Designing a nanobody against an SCP2 domain-containing protein from Thermomonosporaceae

Target: MSDALNALLDQIGTPKQLRELLAIEGVDDAFLEGFLQQAGAAPALDRIFGVMAERFSPERAGGRSGVVQWVVRMPDGDLPYRFAYGPHGATAERGTARRADVRLTVTAPVLVRLCAGRLNVVRALRERTLRFRGNPLVAARLPRWFDY

Starting nanobody, numbered sequentially like the target: EVQLLESGGGLVQAGDSLRLSCAASGRTFRIAAMGWFRQAPGKEREFVAAIGWFTGSTYYADSVKGRFTISRDNAKNTVYLQMNSLKPEDTAIYYCAASRPGYLGDLSEPSSYNYWGQGTQVTVSS

All structures and binding effects here are computed rather than measured, and they may be mistaken.

Trial 1. What happens with R to L at position 27, G to S at position 52 and F to M at position 54? The binder's R27 forms a salt bridge with target E54, G52 grazes target D10, and F54 packs against target D10, F35, P43, A44 and R47. Prediction: The trio weakens binding, and no reliable pose emerges. No mutation can be blamed individually.

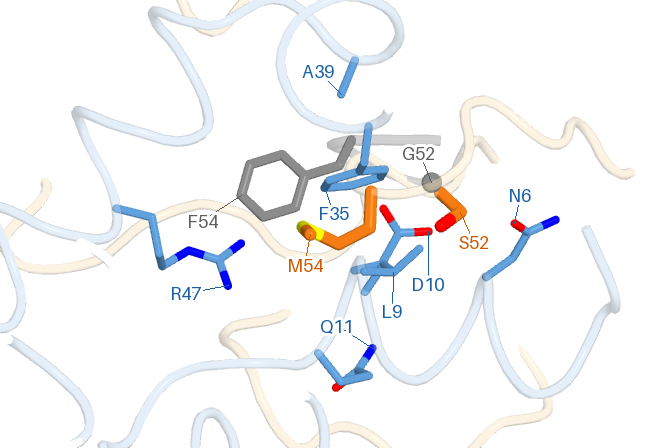
F to M at position 54 and G to S at position 52, overlaid on the parent's pose near target D10, F35 and R47, with old side chains gray, new ones orange and target residues blue. These views use one predicted model apiece and draw its polar contacts as dashes; the discussion ignores those that don't recur across predictions.

Trial 2. What does P to A at position 101 do? This CDR3 proline rests against target R47. Prediction: It greatly strengthens binding, and the variant becomes the parent. Alanine keeps that contact, while binder R100 gains a salt bridge to target E54, and the backbones of G102 and G105 gain hydrogen bonds to target Q17 and Q11, respectively. Removing proline's rigid ring probably lets the loop settle better.

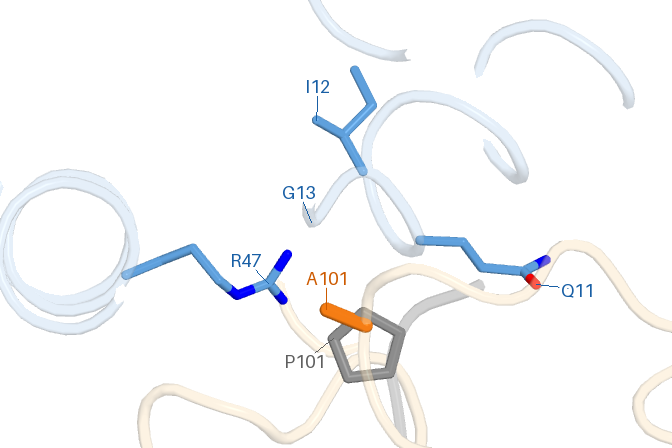
P to A at position 101, beside target Q11, I12, G13 and R47.

Trial 3. How does G to N at position 52 fare? This CDR2 glycine only brushes target D10. Prediction: The variant is a much weaker binder, with no trustworthy pose. The loop may need glycine's small size or backbone freedom.

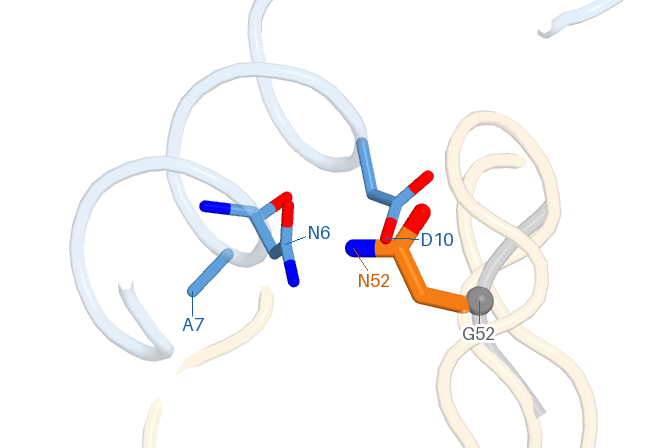
G to N at position 52, overlaid on the parent's pose near target N6 and D10.

Trial 4. What about S to F at position 57? The CDR2 serine hydrogen-bonds to target N6. Prediction: The mutation impairs binding. Phenylalanine packs against target D3 instead, and a greasy ring beside an acidic residue is probably poor compensation for the hydrogen bond.

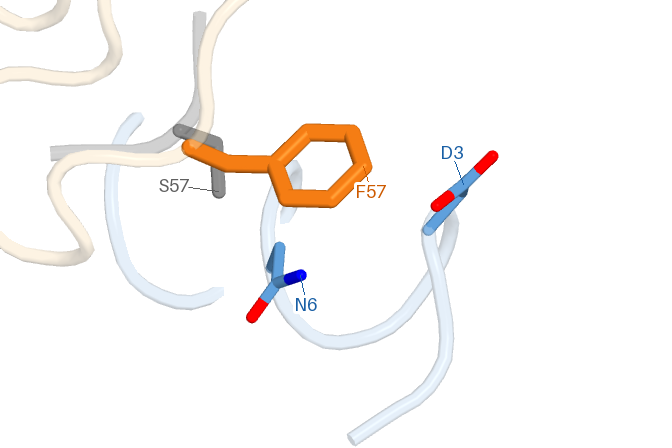
S to F at position 57, with target D3 and N6.

Trial 5. How does T to S at position 55 affect binding? This CDR2 threonine packs against target N6, L9 and D10, and hydrogen-bonds to D10 through both backbone and side chain. Prediction: Binding is diminished. Serine keeps both bonds but packs only on N6, suggesting that threonine's methyl group matters. Binder R100 and G105 also lose their links to target E54 and Q11.

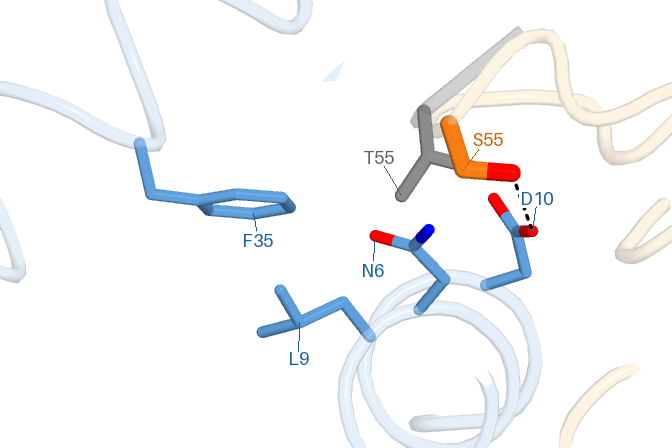
T to S at position 55, among target N6, L9, D10 and F35.

Trial 6. What comes of R to W at position 30? This CDR1 arginine forms a salt bridge with target E54. Prediction: The change boosts binding and is carried forward. Tryptophan packs on target V51 and E54 and hydrogen-bonds to E54. It likely covers more of this helix, while binder R27 and R100 still pair with the charge.

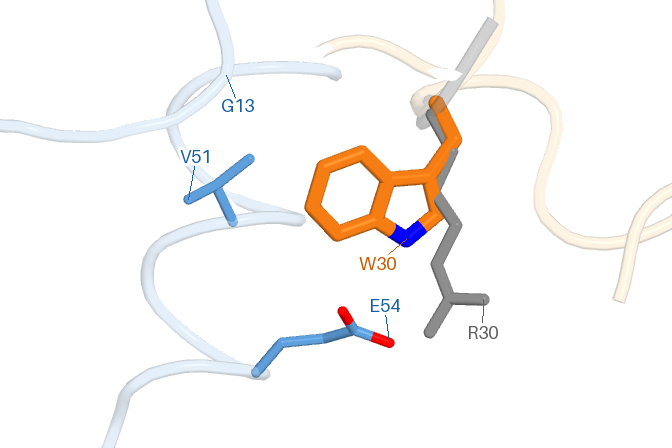
R to W at position 30, beside target G13, V51 and E54.

Trial 7. What follows from W to V at position 53? The CDR2 tryptophan makes only glancing contact with target D10. Prediction: This variant is a far weaker binder and lacks a dependable pose. So slight a contact does not explain the loss.

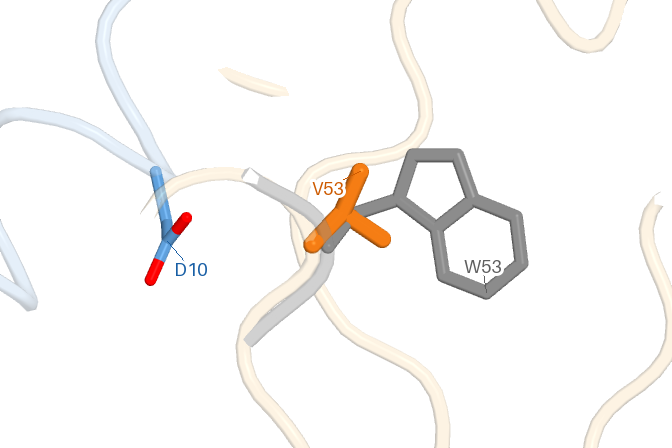
W to V at position 53, overlaid on the parent's pose next to target D10.

Trial 8. Where does F to Q at position 54 lead? The CDR2 ring nestles among target D10, F35, P43, A44 and R47, and its backbone hydrogen-bonds to D10. Prediction: Binding weakens sharply, with no convincing pose. Flexible, polar glutamine probably cannot replace a flat ring in this partly hydrophobic pocket between helices.

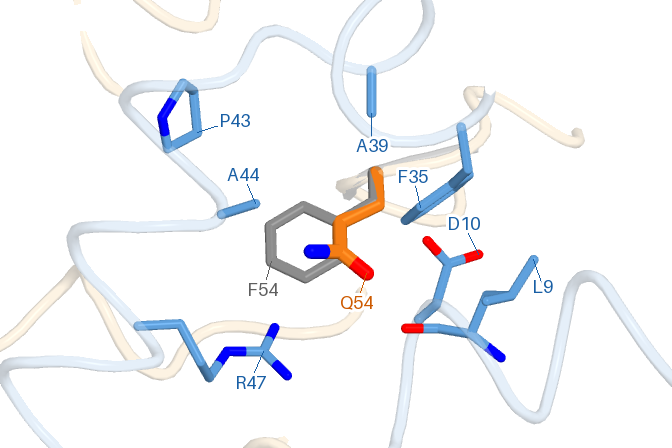
F to Q at position 54, overlaid on the parent's pose among target F35, P43, A44 and R47.

Trial 9. How do R to Y at position 27, T to V at position 55 and G to W at position 102 combine? Binder R27 pairs with target E54, and T55 packs on target N6, L9 and D10 while hydrogen-bonding to D10. G102's backbone bonds to target Q11 and Q17. Prediction: They severely impair binding, leaving the pose uncertain. The lost charge, missing hydroxyl or added bulk could each contribute.

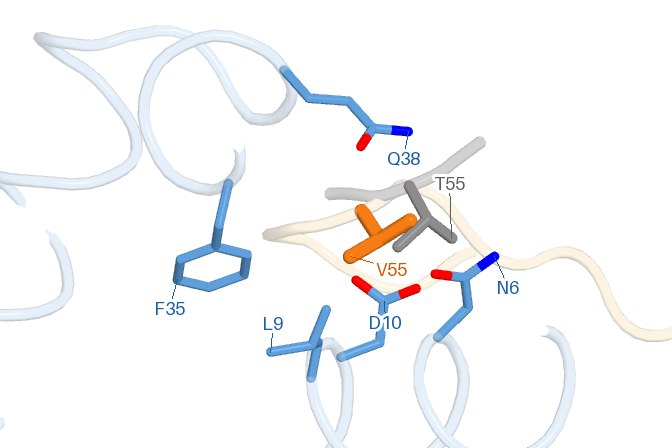
T to V at position 55, with target N6, L9, D10 and F35.

Trial 10. What about F to L at position 29, G to R at position 102 and Y to V at position 103? Binder F29 lies across target D46, R47, G50, V51 and E54. G102 bonds to target Q11 and Q17, which Y103 only skims. Prediction: Binding is greatly diminished, and no clear pose appears. Arginine may crowd CDR3, but its effect is not isolated.

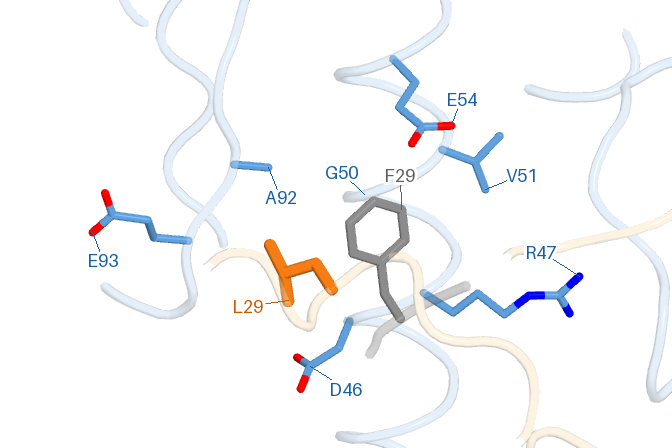
F to L at position 29, against target D46, R47, G50, V51 and E54.

Trial 11. What results from G to R at position 52, F to W at position 54 and S to R at position 57? In CDR2, G52 grazes target D10, F54 fills the pocket by target F35, and S57 bonds to target N6. Prediction: The combination is a much weaker binder without a reliable pose. Three larger residues may overfill this loop's space.

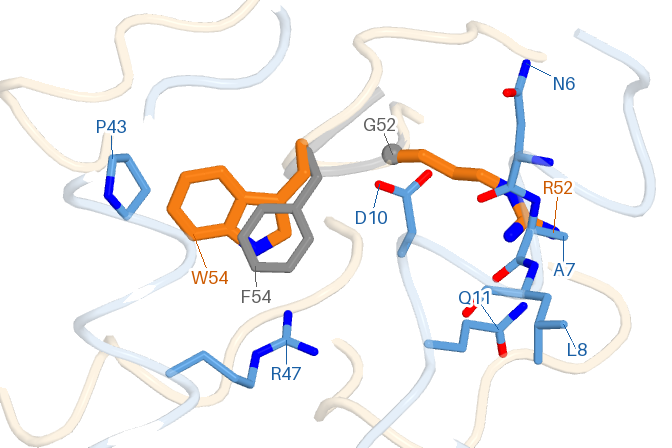
F to W at position 54 and G to R at position 52, overlaid on the parent's pose near target D10, P43 and R47.

Trial 12. How do F to H at position 29, R to Y at position 100 and G to S at position 102 fare? Binder F29 covers the target helix around R47, R100 pairs with target E54, and G102 bonds to target Q11 and Q17. Prediction: Together they strongly impair binding, and the pose is unresolved. Losing the salt bridge is one possible cause among several.

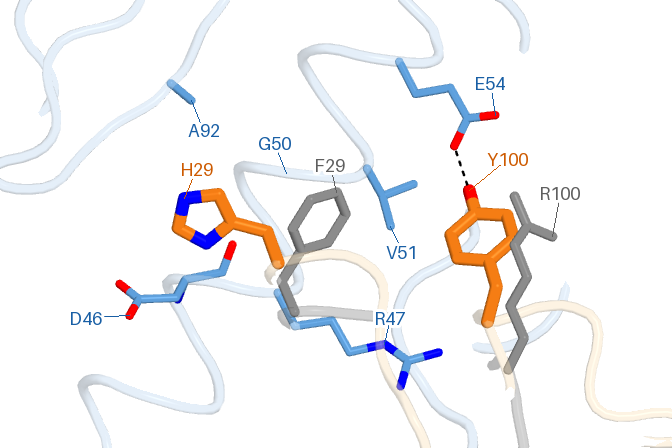
F to H at position 29 and R to Y at position 100, near target R47, V51 and E54.

Trial 13. What does A to Q at position 32 do? This CDR1 alanine sits against target Q11. Prediction: It weakens binding greatly, with no credible pose. There is probably too little room for a longer side chain.

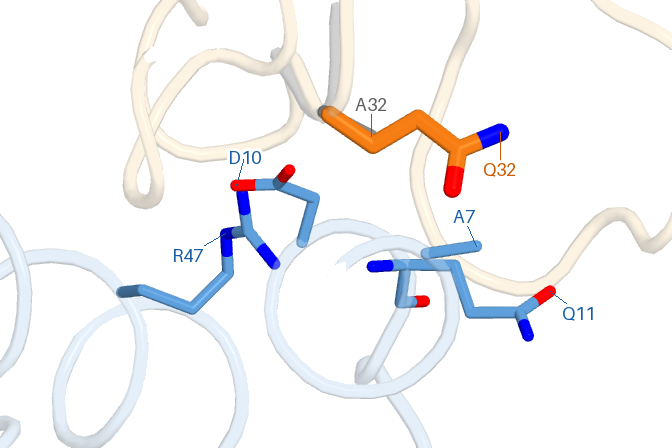
A to Q at position 32, beside target D10, Q11 and R47.

Trial 14. What happens with A to P at position 101? The binder's alanine touches target R47. Prediction: Restoring proline sharply diminishes binding and leaves no dependable pose. This agrees with trial 2 and again suggests that proline constrains CDR3 unfavorably.

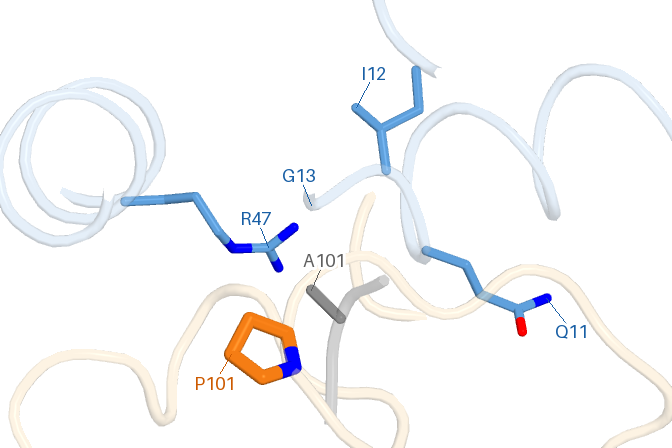
A to P at position 101, overlaid on the parent's pose near target Q11 and R47.

Trial 15. How about F to D at position 54? The binder's ring occupies the pocket lined by target D10, F35, P43, A44 and R47. Prediction: The variant is a far weaker binder, its pose undetermined. Although target R47 offers an opposite charge, aspartate likely sacrifices the packing and may repel D10.

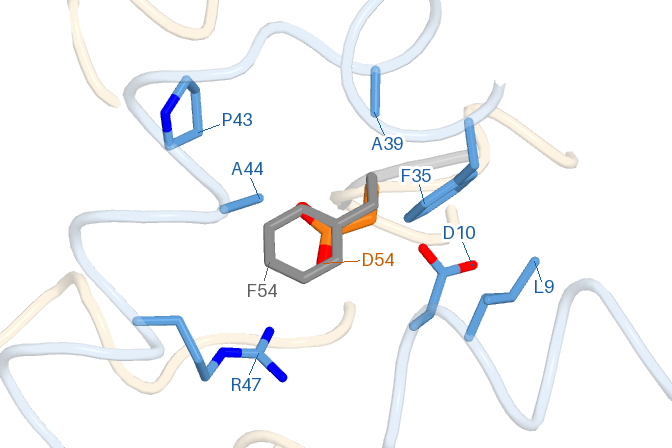
F to D at position 54, overlaid on the parent's pose among target D10, F35 and R47.

Trial 16. What comes of G to D at position 52, F to S at position 54 and G to E at position 102? Binder G52 borders target D10, F54 fills the neighboring pocket, and G102 bonds to target Q11 and Q17. Prediction: Binding is heavily impaired, with no trustworthy pose. An emptied pocket and added negative charge near D10 are plausible causes that cannot be separated here.

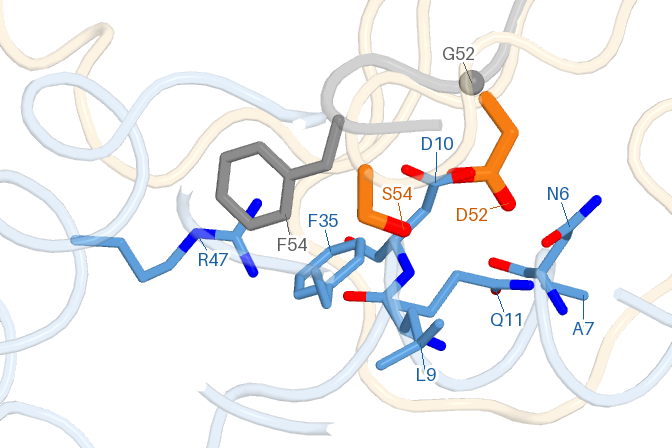
F to S at position 54 and G to D at position 52, overlaid on the parent's pose near target D10, F35 and R47.

Trial 17. How do F to N at position 29, W to V at position 53 and G to F at position 105 combine? Binder F29 covers the target helix around R47, W53 grazes target D10, and G105's backbone bonds to target Q11. Prediction: The trio strengthens binding and becomes the parent. N29 keeps only a backbone bond to target R47, while W30 spreads onto target G13, R47 and G50. V53 gains a backbone bond to D10, and F105 adds packing to its bond with Q11. The R27 salt bridge and W30 hydrogen bond to target E54 disappear, as does G102's bond to target Q17. The new packing may outweigh these losses, but no single mutation earns the credit. Valine alone was unfavorable in trial 7, so its effect evidently depends on context.

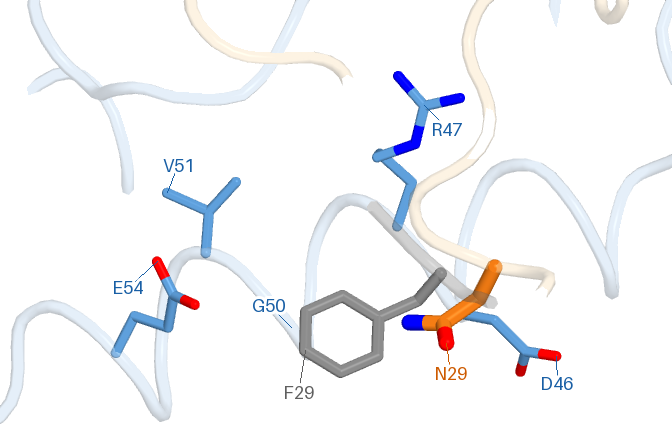
F to N at position 29, beside target D46, R47, G50, V51 and E54.

Trial 18. What about Y to K at position 59, R to I at position 100 and G to P at position 102? Binder Y59 brushes target N6, R100 pairs with target E54, and G102 shares a backbone-to-backbone hydrogen bond with target Q11. Prediction: The set greatly weakens binding, and no clear pose results. Isoleucine cannot form the salt bridge and proline lacks a backbone NH, though neither is tested alone.

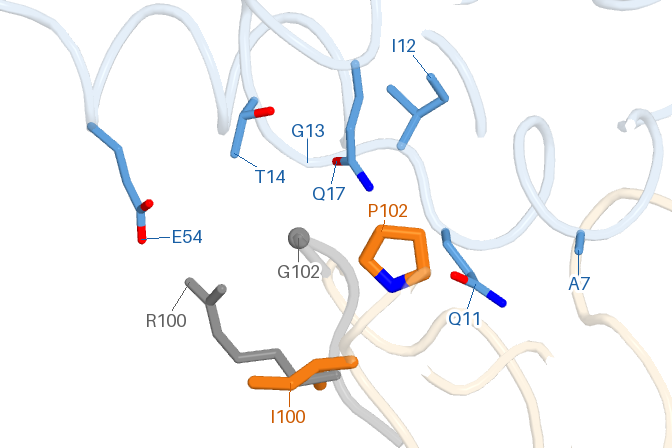
G to P at position 102 and R to I at position 100, overlaid on the parent's pose near target Q11 and E54.

The best design overall comes from trial 17 and carries N29, W30, V53, A101 and F105. It has a confidently modelled interface and is expected to be a much stronger binder than the starting nanobody.

Final sequence: EVQLLESGGGLVQAGDSLRLSCAASGRTNWIAAMGWFRQAPGKEREFVAAIGVFTGSTYYADSVKGRFTISRDNAKNTVYLQMNSLKPEDTAIYYCAASRAGYLFDLSEPSSYNYWGQGTQVTVSS

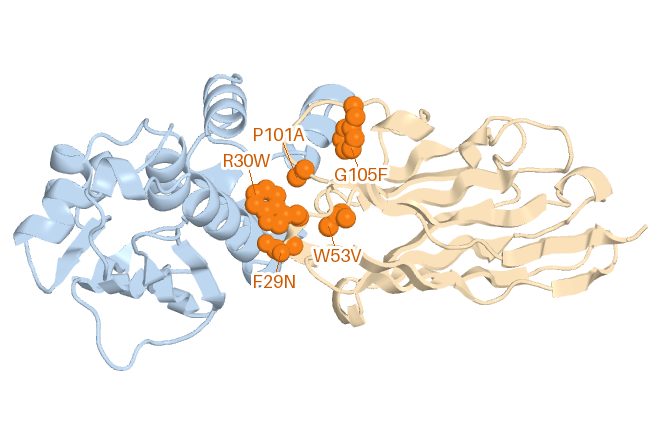
The final complex, with the target pale blue, the binder pale orange and side chains that differ from the start shown as orange spheres.

So what does this target want? The predictions favor firm packing against its helices, secured by hydrogen bonds to target D10, Q11 and R47, many from the binder's backbone. In CDR2, they favor phenylalanine at 54 for the pocket around target F35, P43 and A44, threonine at 55 to combine packing with a bond to D10, and serine at 57 for target N6. In CDR1, tryptophan at 30 covers target V51 and its neighbors. In CDR3, alanine at 101 suits the loop, and arginine at 100 supplies the remaining salt bridge to target E54. N29, V53 and F105 are supported only as a set.

The predictions argue against proline at binder position 101, polar or acidic replacements at 54, a bulky ring at 57, and larger residues at 32 and 52. Glycine at 102 also looks worth keeping, since every variant replacing it is predicted to weaken binding, though always alongside other mutations.